Biochemist: The starting design is a nanobody against a response regulatory domain-containing protein from unclassified Candidatus Rokubacteria.

Target: MRILVIDDHPEVALLMAEALESEGHEAVIAGSGEEGLQAIDQSPPDAVFLDVVMPGIDGIEVLRRIRAKRPHLPVILVSGTVSATQIATARELGVTDVLRKPAPLNHFAEALARVRPA

Nanobody: QVQLQESGGGLVQAGGSLRVSCAASGRTRLIHLTAWFRQAPGKEREFLAAMSRDDTTHYGDSVRGRFTISRDYAKNSVDLQLDGLRPEDTAVYYCAATLLFLTNFGEERFSYWGQGTQVTVSS

How does it sit?

Structural biologist: Every structure and binding outcome here is computed, not measured. Numbering is sequential along each chain, with no antibody scheme, and residues are the nanobody's unless I call them the target's.

CDR3 lies along a strand, where L99 and F101 make backbone hydrogen bonds with target I29. F101 also rests against a helix, whose target residue E35 engages T103 and R109. CDR1 meets target E18, E21 and V28, while R53 in CDR2 forms a salt bridge with target E26.

Biochemist: With that as the incumbent, our best design so far, what does H32→R do?

Structural biologist: Predicted affinity is far lower. Histidine sits against target V28, whereas the arginine mutant has no reliable pose. A long, charged side chain probably suits that valine poorly.

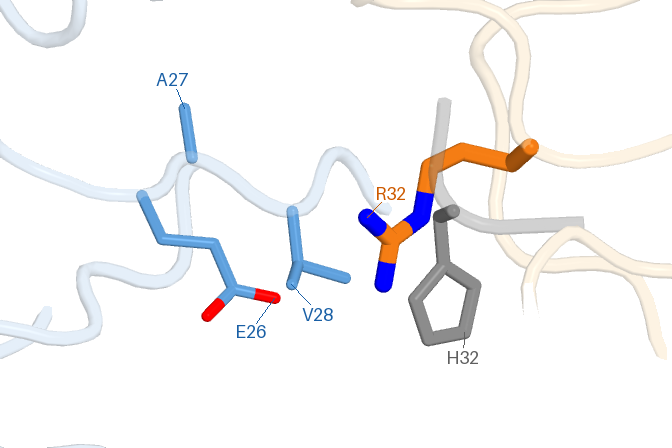
H32→R is shown near target E26, A27 and V28, with the old side chain gray, the new one orange and target residues blue. Dashes in these pictures mark polar contacts in a single prediction; a bond that most other predictions lack is treated as absent in the text.

Biochemist: What about R53→K with L99→A?

Structural biologist: Computed binding is about unchanged, so the incumbent stays. Lysine loses the salt bridge to target E26, and L30 loses contact with target E21. Alanine gives up leucine's packing against target V28 and I29 but keeps the backbone hydrogen bond, which may help explain the tolerance.

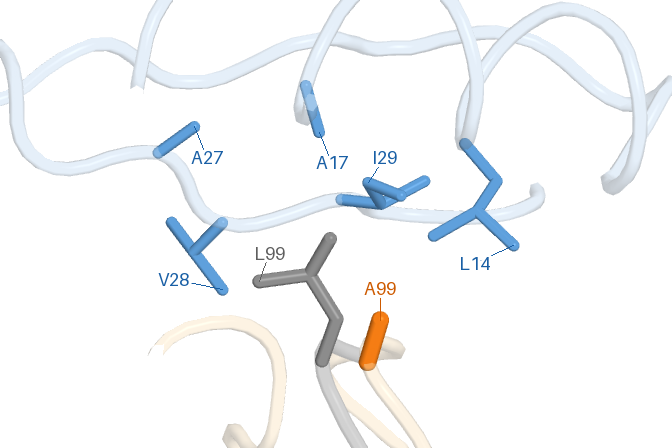
L99→A is shown with target L14, A17, V28 and I29.

Biochemist: And R29→N, S52→H, D54→L and F101→I together?

Structural biologist: That mutant ranks far worse and cannot be placed confidently. In the incumbent, R29 touches target E21 and F101 spreads across the helix, while S52 and D54 make little contact. Losing the ring is a plausible cause, but it isn't isolated.

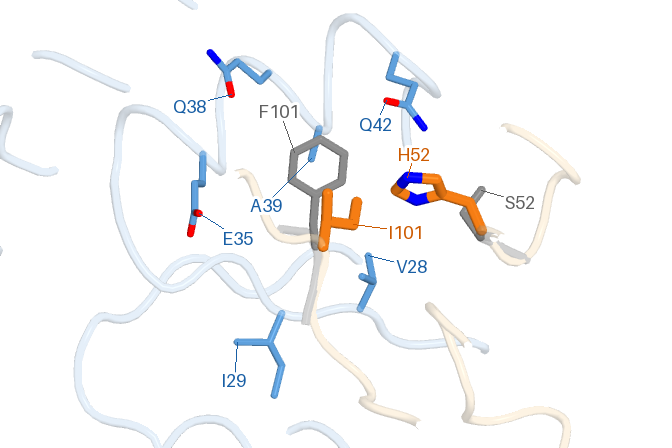
F101→I and S52→H are overlaid on the earlier pose, beside target I29, E35, Q38, A39 and Q42.

Biochemist: How does R109→N fare?

Structural biologist: It is predicted to impair binding. Short, neutral asparagine cannot reproduce arginine's salt bridge with target E35, and the pose becomes uncertain. That charge pair likely helps anchor CDR3.

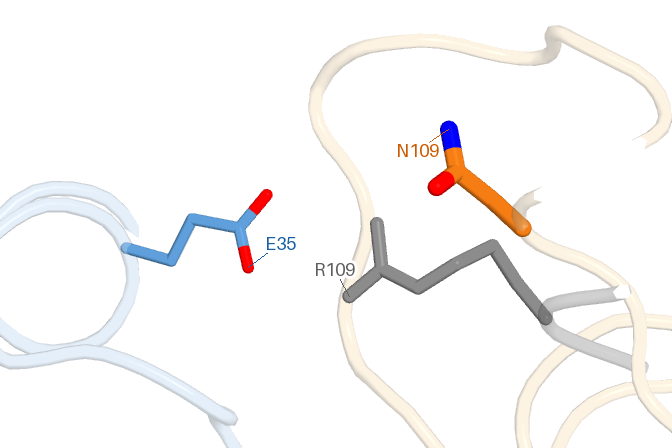
R109→N is shown beside target E35.

Biochemist: What happens with H32→M?

Structural biologist: Computed binding goes down, with no dependable pose. Methionine is hydrophobic like target V28, so greasiness alone seems insufficient. Histidine's compact, flat shape may be what fits there.

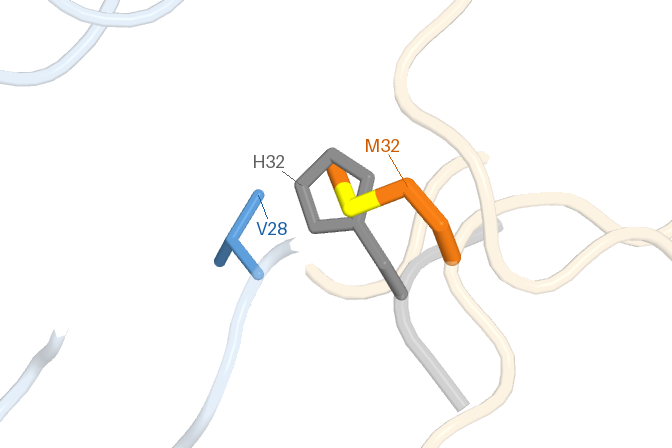
H32→M is shown beside target V28.

Biochemist: Suppose the replacements are R29→Y, H32→N, L99→W and R109→T.

Structural biologist: By the model, that mutant is far less likely to bind. The original residues contact target E21, V28, I29 and E35, and the new arrangement is unresolved. Positions 32 and 109 are each sensitive alone, so both may contribute.

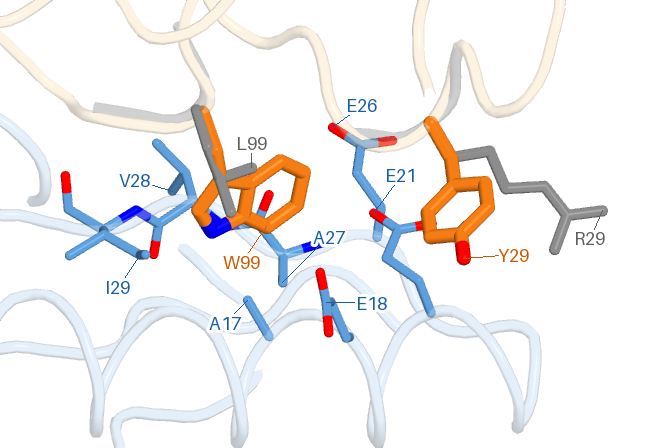
L99→W and R29→Y are overlaid on the earlier pose, near target E18, E21, V28 and I29.

Biochemist: And S52→R, L99→G, F101→Y and T103→I?

Structural biologist: Predicted affinity is lower, and no trustworthy pose emerges. Isoleucine lacks threonine's hydroxyl for bonding to target E35, and glycine may loosen the backbone beside target I29. I can't separate the four effects.

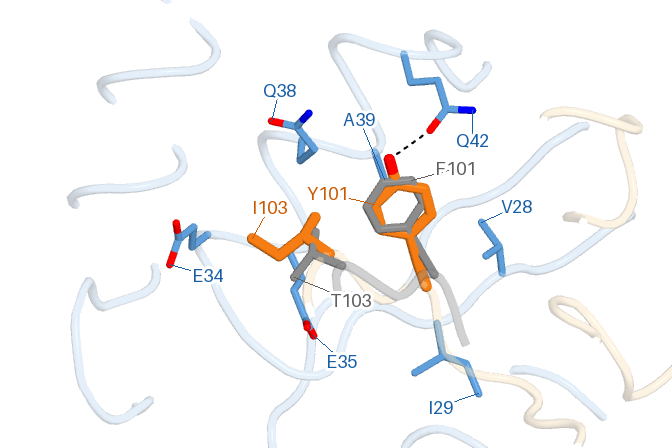
F101→Y and T103→I are shown with target I29, E35, Q38 and Q42.

Biochemist: What does R53→K do alongside F101→H?

Structural biologist: The pair is predicted to impair binding severely, leaving the placement uncertain. R53→K also appears in the earlier neutral mutant, so suspicion falls on histidine, which is smaller and more polar than the phenylalanine covering target E35, Q38, A39 and Q42.

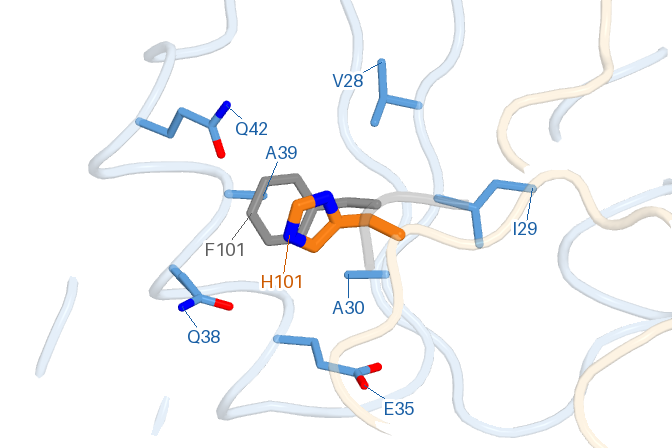
F101→H is shown with target I29, E35, Q38, A39 and Q42.

Biochemist: How about T56→I, in CDR2?

Structural biologist: Computed binding goes up, and this becomes the incumbent. Threonine only grazes target Q42, whereas isoleucine settles against it, presumably helped by its larger nonpolar surface. Nearby, D54 gains a salt bridge with target R2 and a hydrogen bond to target S43.

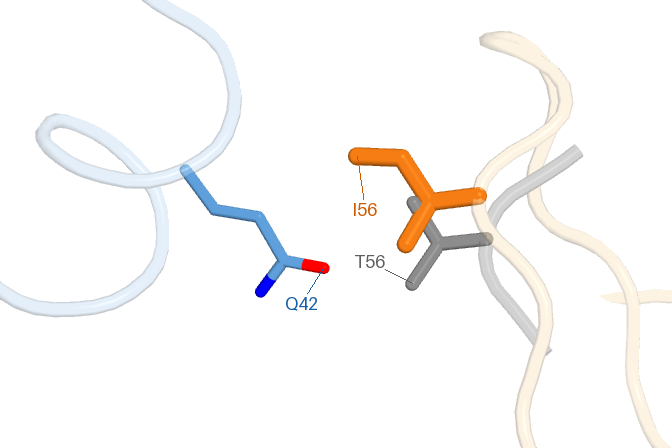
T56→I is shown beside target Q42.

Biochemist: On that background, what does R53→Y do?

Structural biologist: It ranks worse. Arginine here lies against target E26 and hydrogen-bonds to the backbone of target A27. Tyrosine scarcely reaches that glutamate, and D54 loses its bridge to target R2. This acidic area seems to prefer a flexible, positive side chain.

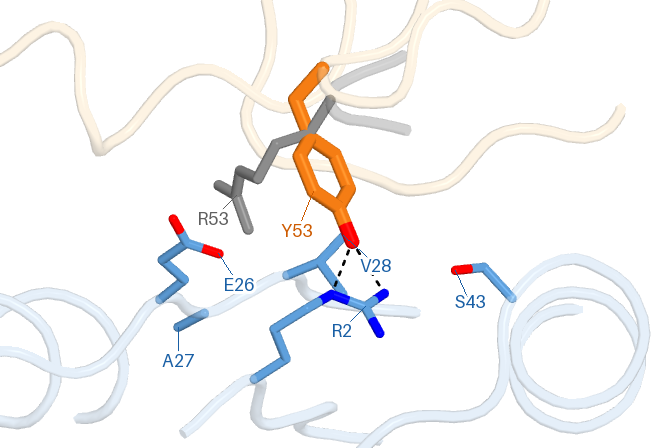
R53→Y is shown with target R2, E26, A27 and S43.

Biochemist: And S52→N with L99→F?

Structural biologist: Predicted affinity is higher, so both are carried forward. Leucine's contact with target V28 and its backbone bond give way to phenylalanine packing against target P10, L14 and I29, a nonpolar patch suited to a ring. N52 just brushes target Q42. Meanwhile, R27 switches its salt bridge from target E21 to E18, R53 pairs with target E21, and L30 reaches target A17. F99 looks the likelier contributor, though neither replacement appears alone.

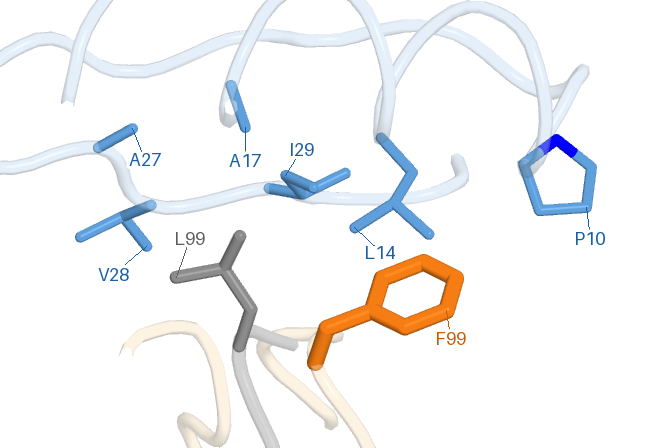
L99→F is shown with target P10, L14, V28 and I29.

Biochemist: What of L33→T, D55→G, T98→S and L100→F?

Structural biologist: Together they are predicted to improve binding, and all four join the incumbent. L100 touches only target I29, while F100 covers target P10, I29, A30 and G31. The other three positions make no steady contact before or after. Some packing is lost: R29 with target E21, L30 with target A17, and F99 with target P10. The broader ring may explain the gain, but the others could help by shaping the loops.

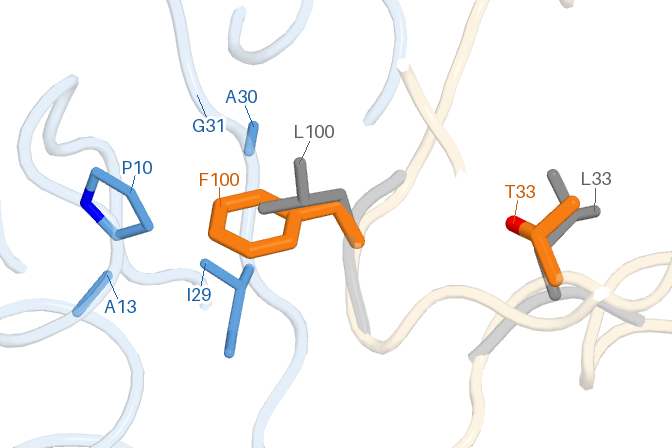
L100→F and L33→T are shown with target P10, A13, I29, A30 and G31.

Biochemist: How do L30→Y and I56→L compare?

Structural biologist: That mutant ranks worse. Position 30 still lies against target E18 and E21, and position 56 against target Q42, so the contacts don't explain it.

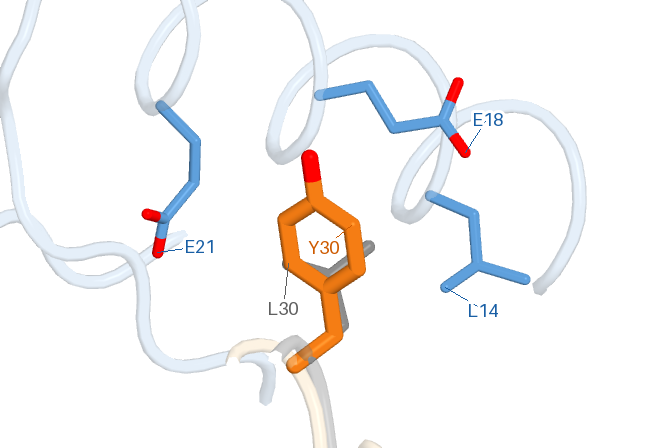
L30→Y is shown with target L14, E18 and E21.

Biochemist: And L30→Y by itself?

Structural biologist: Computed binding again goes down, so tyrosine is enough for a loss without I56→L. It meets the same two target glutamates as leucine. Its bulk might fit less well, but that is conjecture.

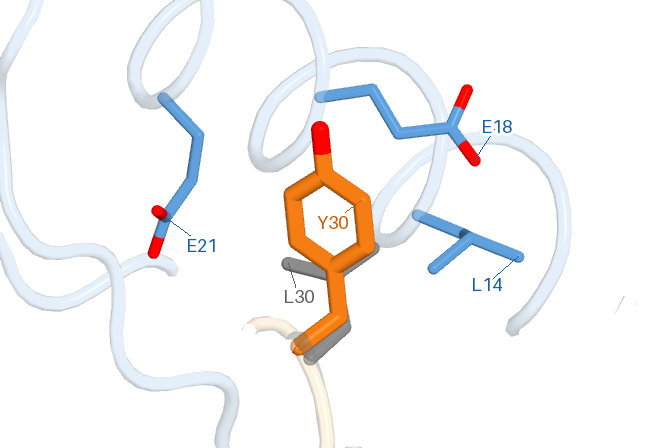
L30→Y alone is shown near target L14, E18 and E21.

Biochemist: What about I56→A with F101→L?

Structural biologist: Predicted affinity is much lower, with no convincing pose. Both original side chains press against target Q42, and F101 covers more of that helix. Shrinking both probably removes too much packing, though their shares are unknown.

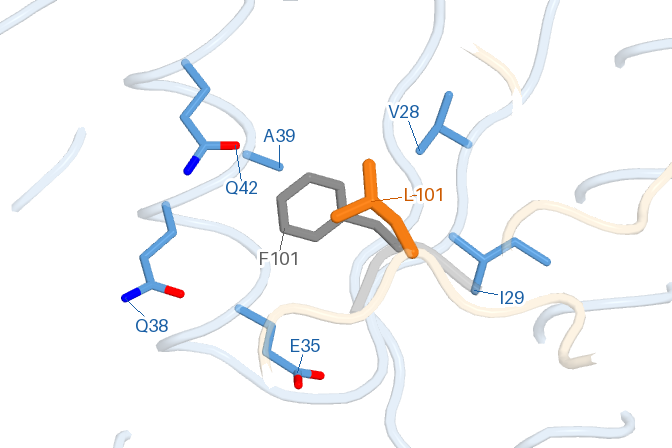
F101→L is shown with target I29, E35, Q38, A39 and Q42.

Biochemist: And L30→K, H32→I, I56→H and L102→Y?

Structural biologist: The model makes that mutant far less likely to bind. Locally it looks reasonable: K30 forms salt bridges with target E18 and E21, I32 keeps contact with target V28, H56 adds a hydrogen bond to target Q42, and position 102 still skims target E35. However, D54 loses its bridge to target R2, along with an unfavorable approach to target E26, and T103 loses a hydrogen bond to target E35. The lost bonds may outweigh the new ones, but no single replacement can be blamed.

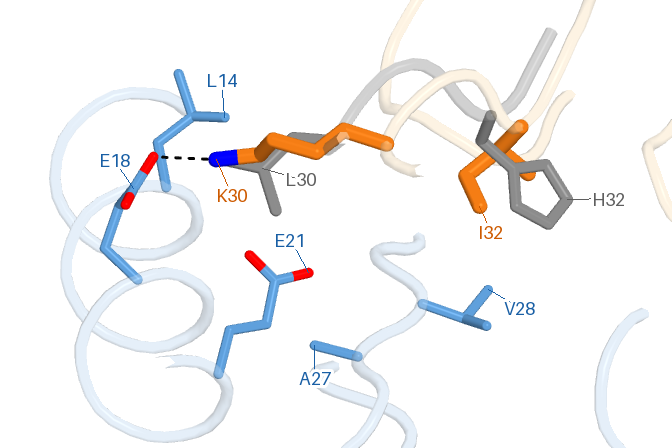
L30→K and H32→I are shown with target E18, E21 and V28.

Biochemist: Which design comes out best overall?

Structural biologist: The one carrying L33→T, S52→N, D55→G, T56→I, T98→S, L99→F and L100→F. It ranks far better than the start, with moderate confidence in its predicted interface.

Its sequence: QVQLQESGGGLVQAGGSLRVSCAASGRTRLIHTTAWFRQAPGKEREFLAAMNRDGITHYGDSVRGRFTISRDYAKNSVDLQLDGLRPEDTAVYYCAASFFFLTNFGEERFSYWGQGTQVTVSS

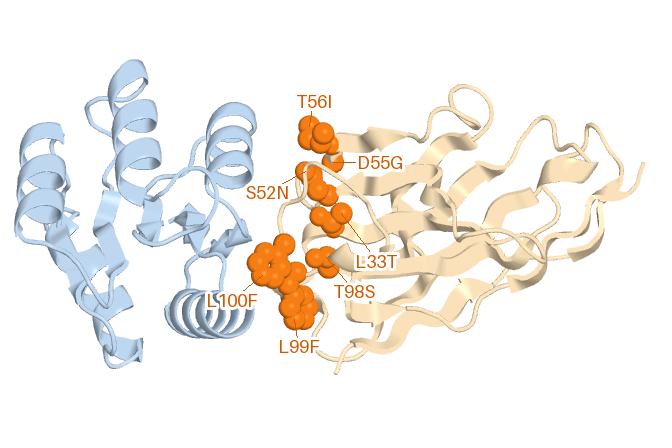
The whole final complex is shown with the target pale blue, the nanobody pale orange and side chains that differ from the start as orange spheres.

Biochemist: So what does this target want from a binder?

Structural biologist: The predictions favor an aromatic CDR3: F99 against target L14, F100 across target P10 and I29 to G31, and F101 bonded to the strand's backbone while covering the helix from target E35 to Q42. Nonpolar I56 adds packing on that glutamine.

Around this core they favor complementary charges and hydrogen bonds: R27, R29 and R53 toward target E18 and E21, R109 and T103 toward target E35, D54 toward target R2 and S43, and N52 toward target Q42.

They disfavor arginine or methionine in place of H32, tyrosine at 30 or 53, and asparagine at 109. Every mutant replacing F101 also ranks worse, although each carries other replacements, so keeping that phenylalanine is the cautious choice.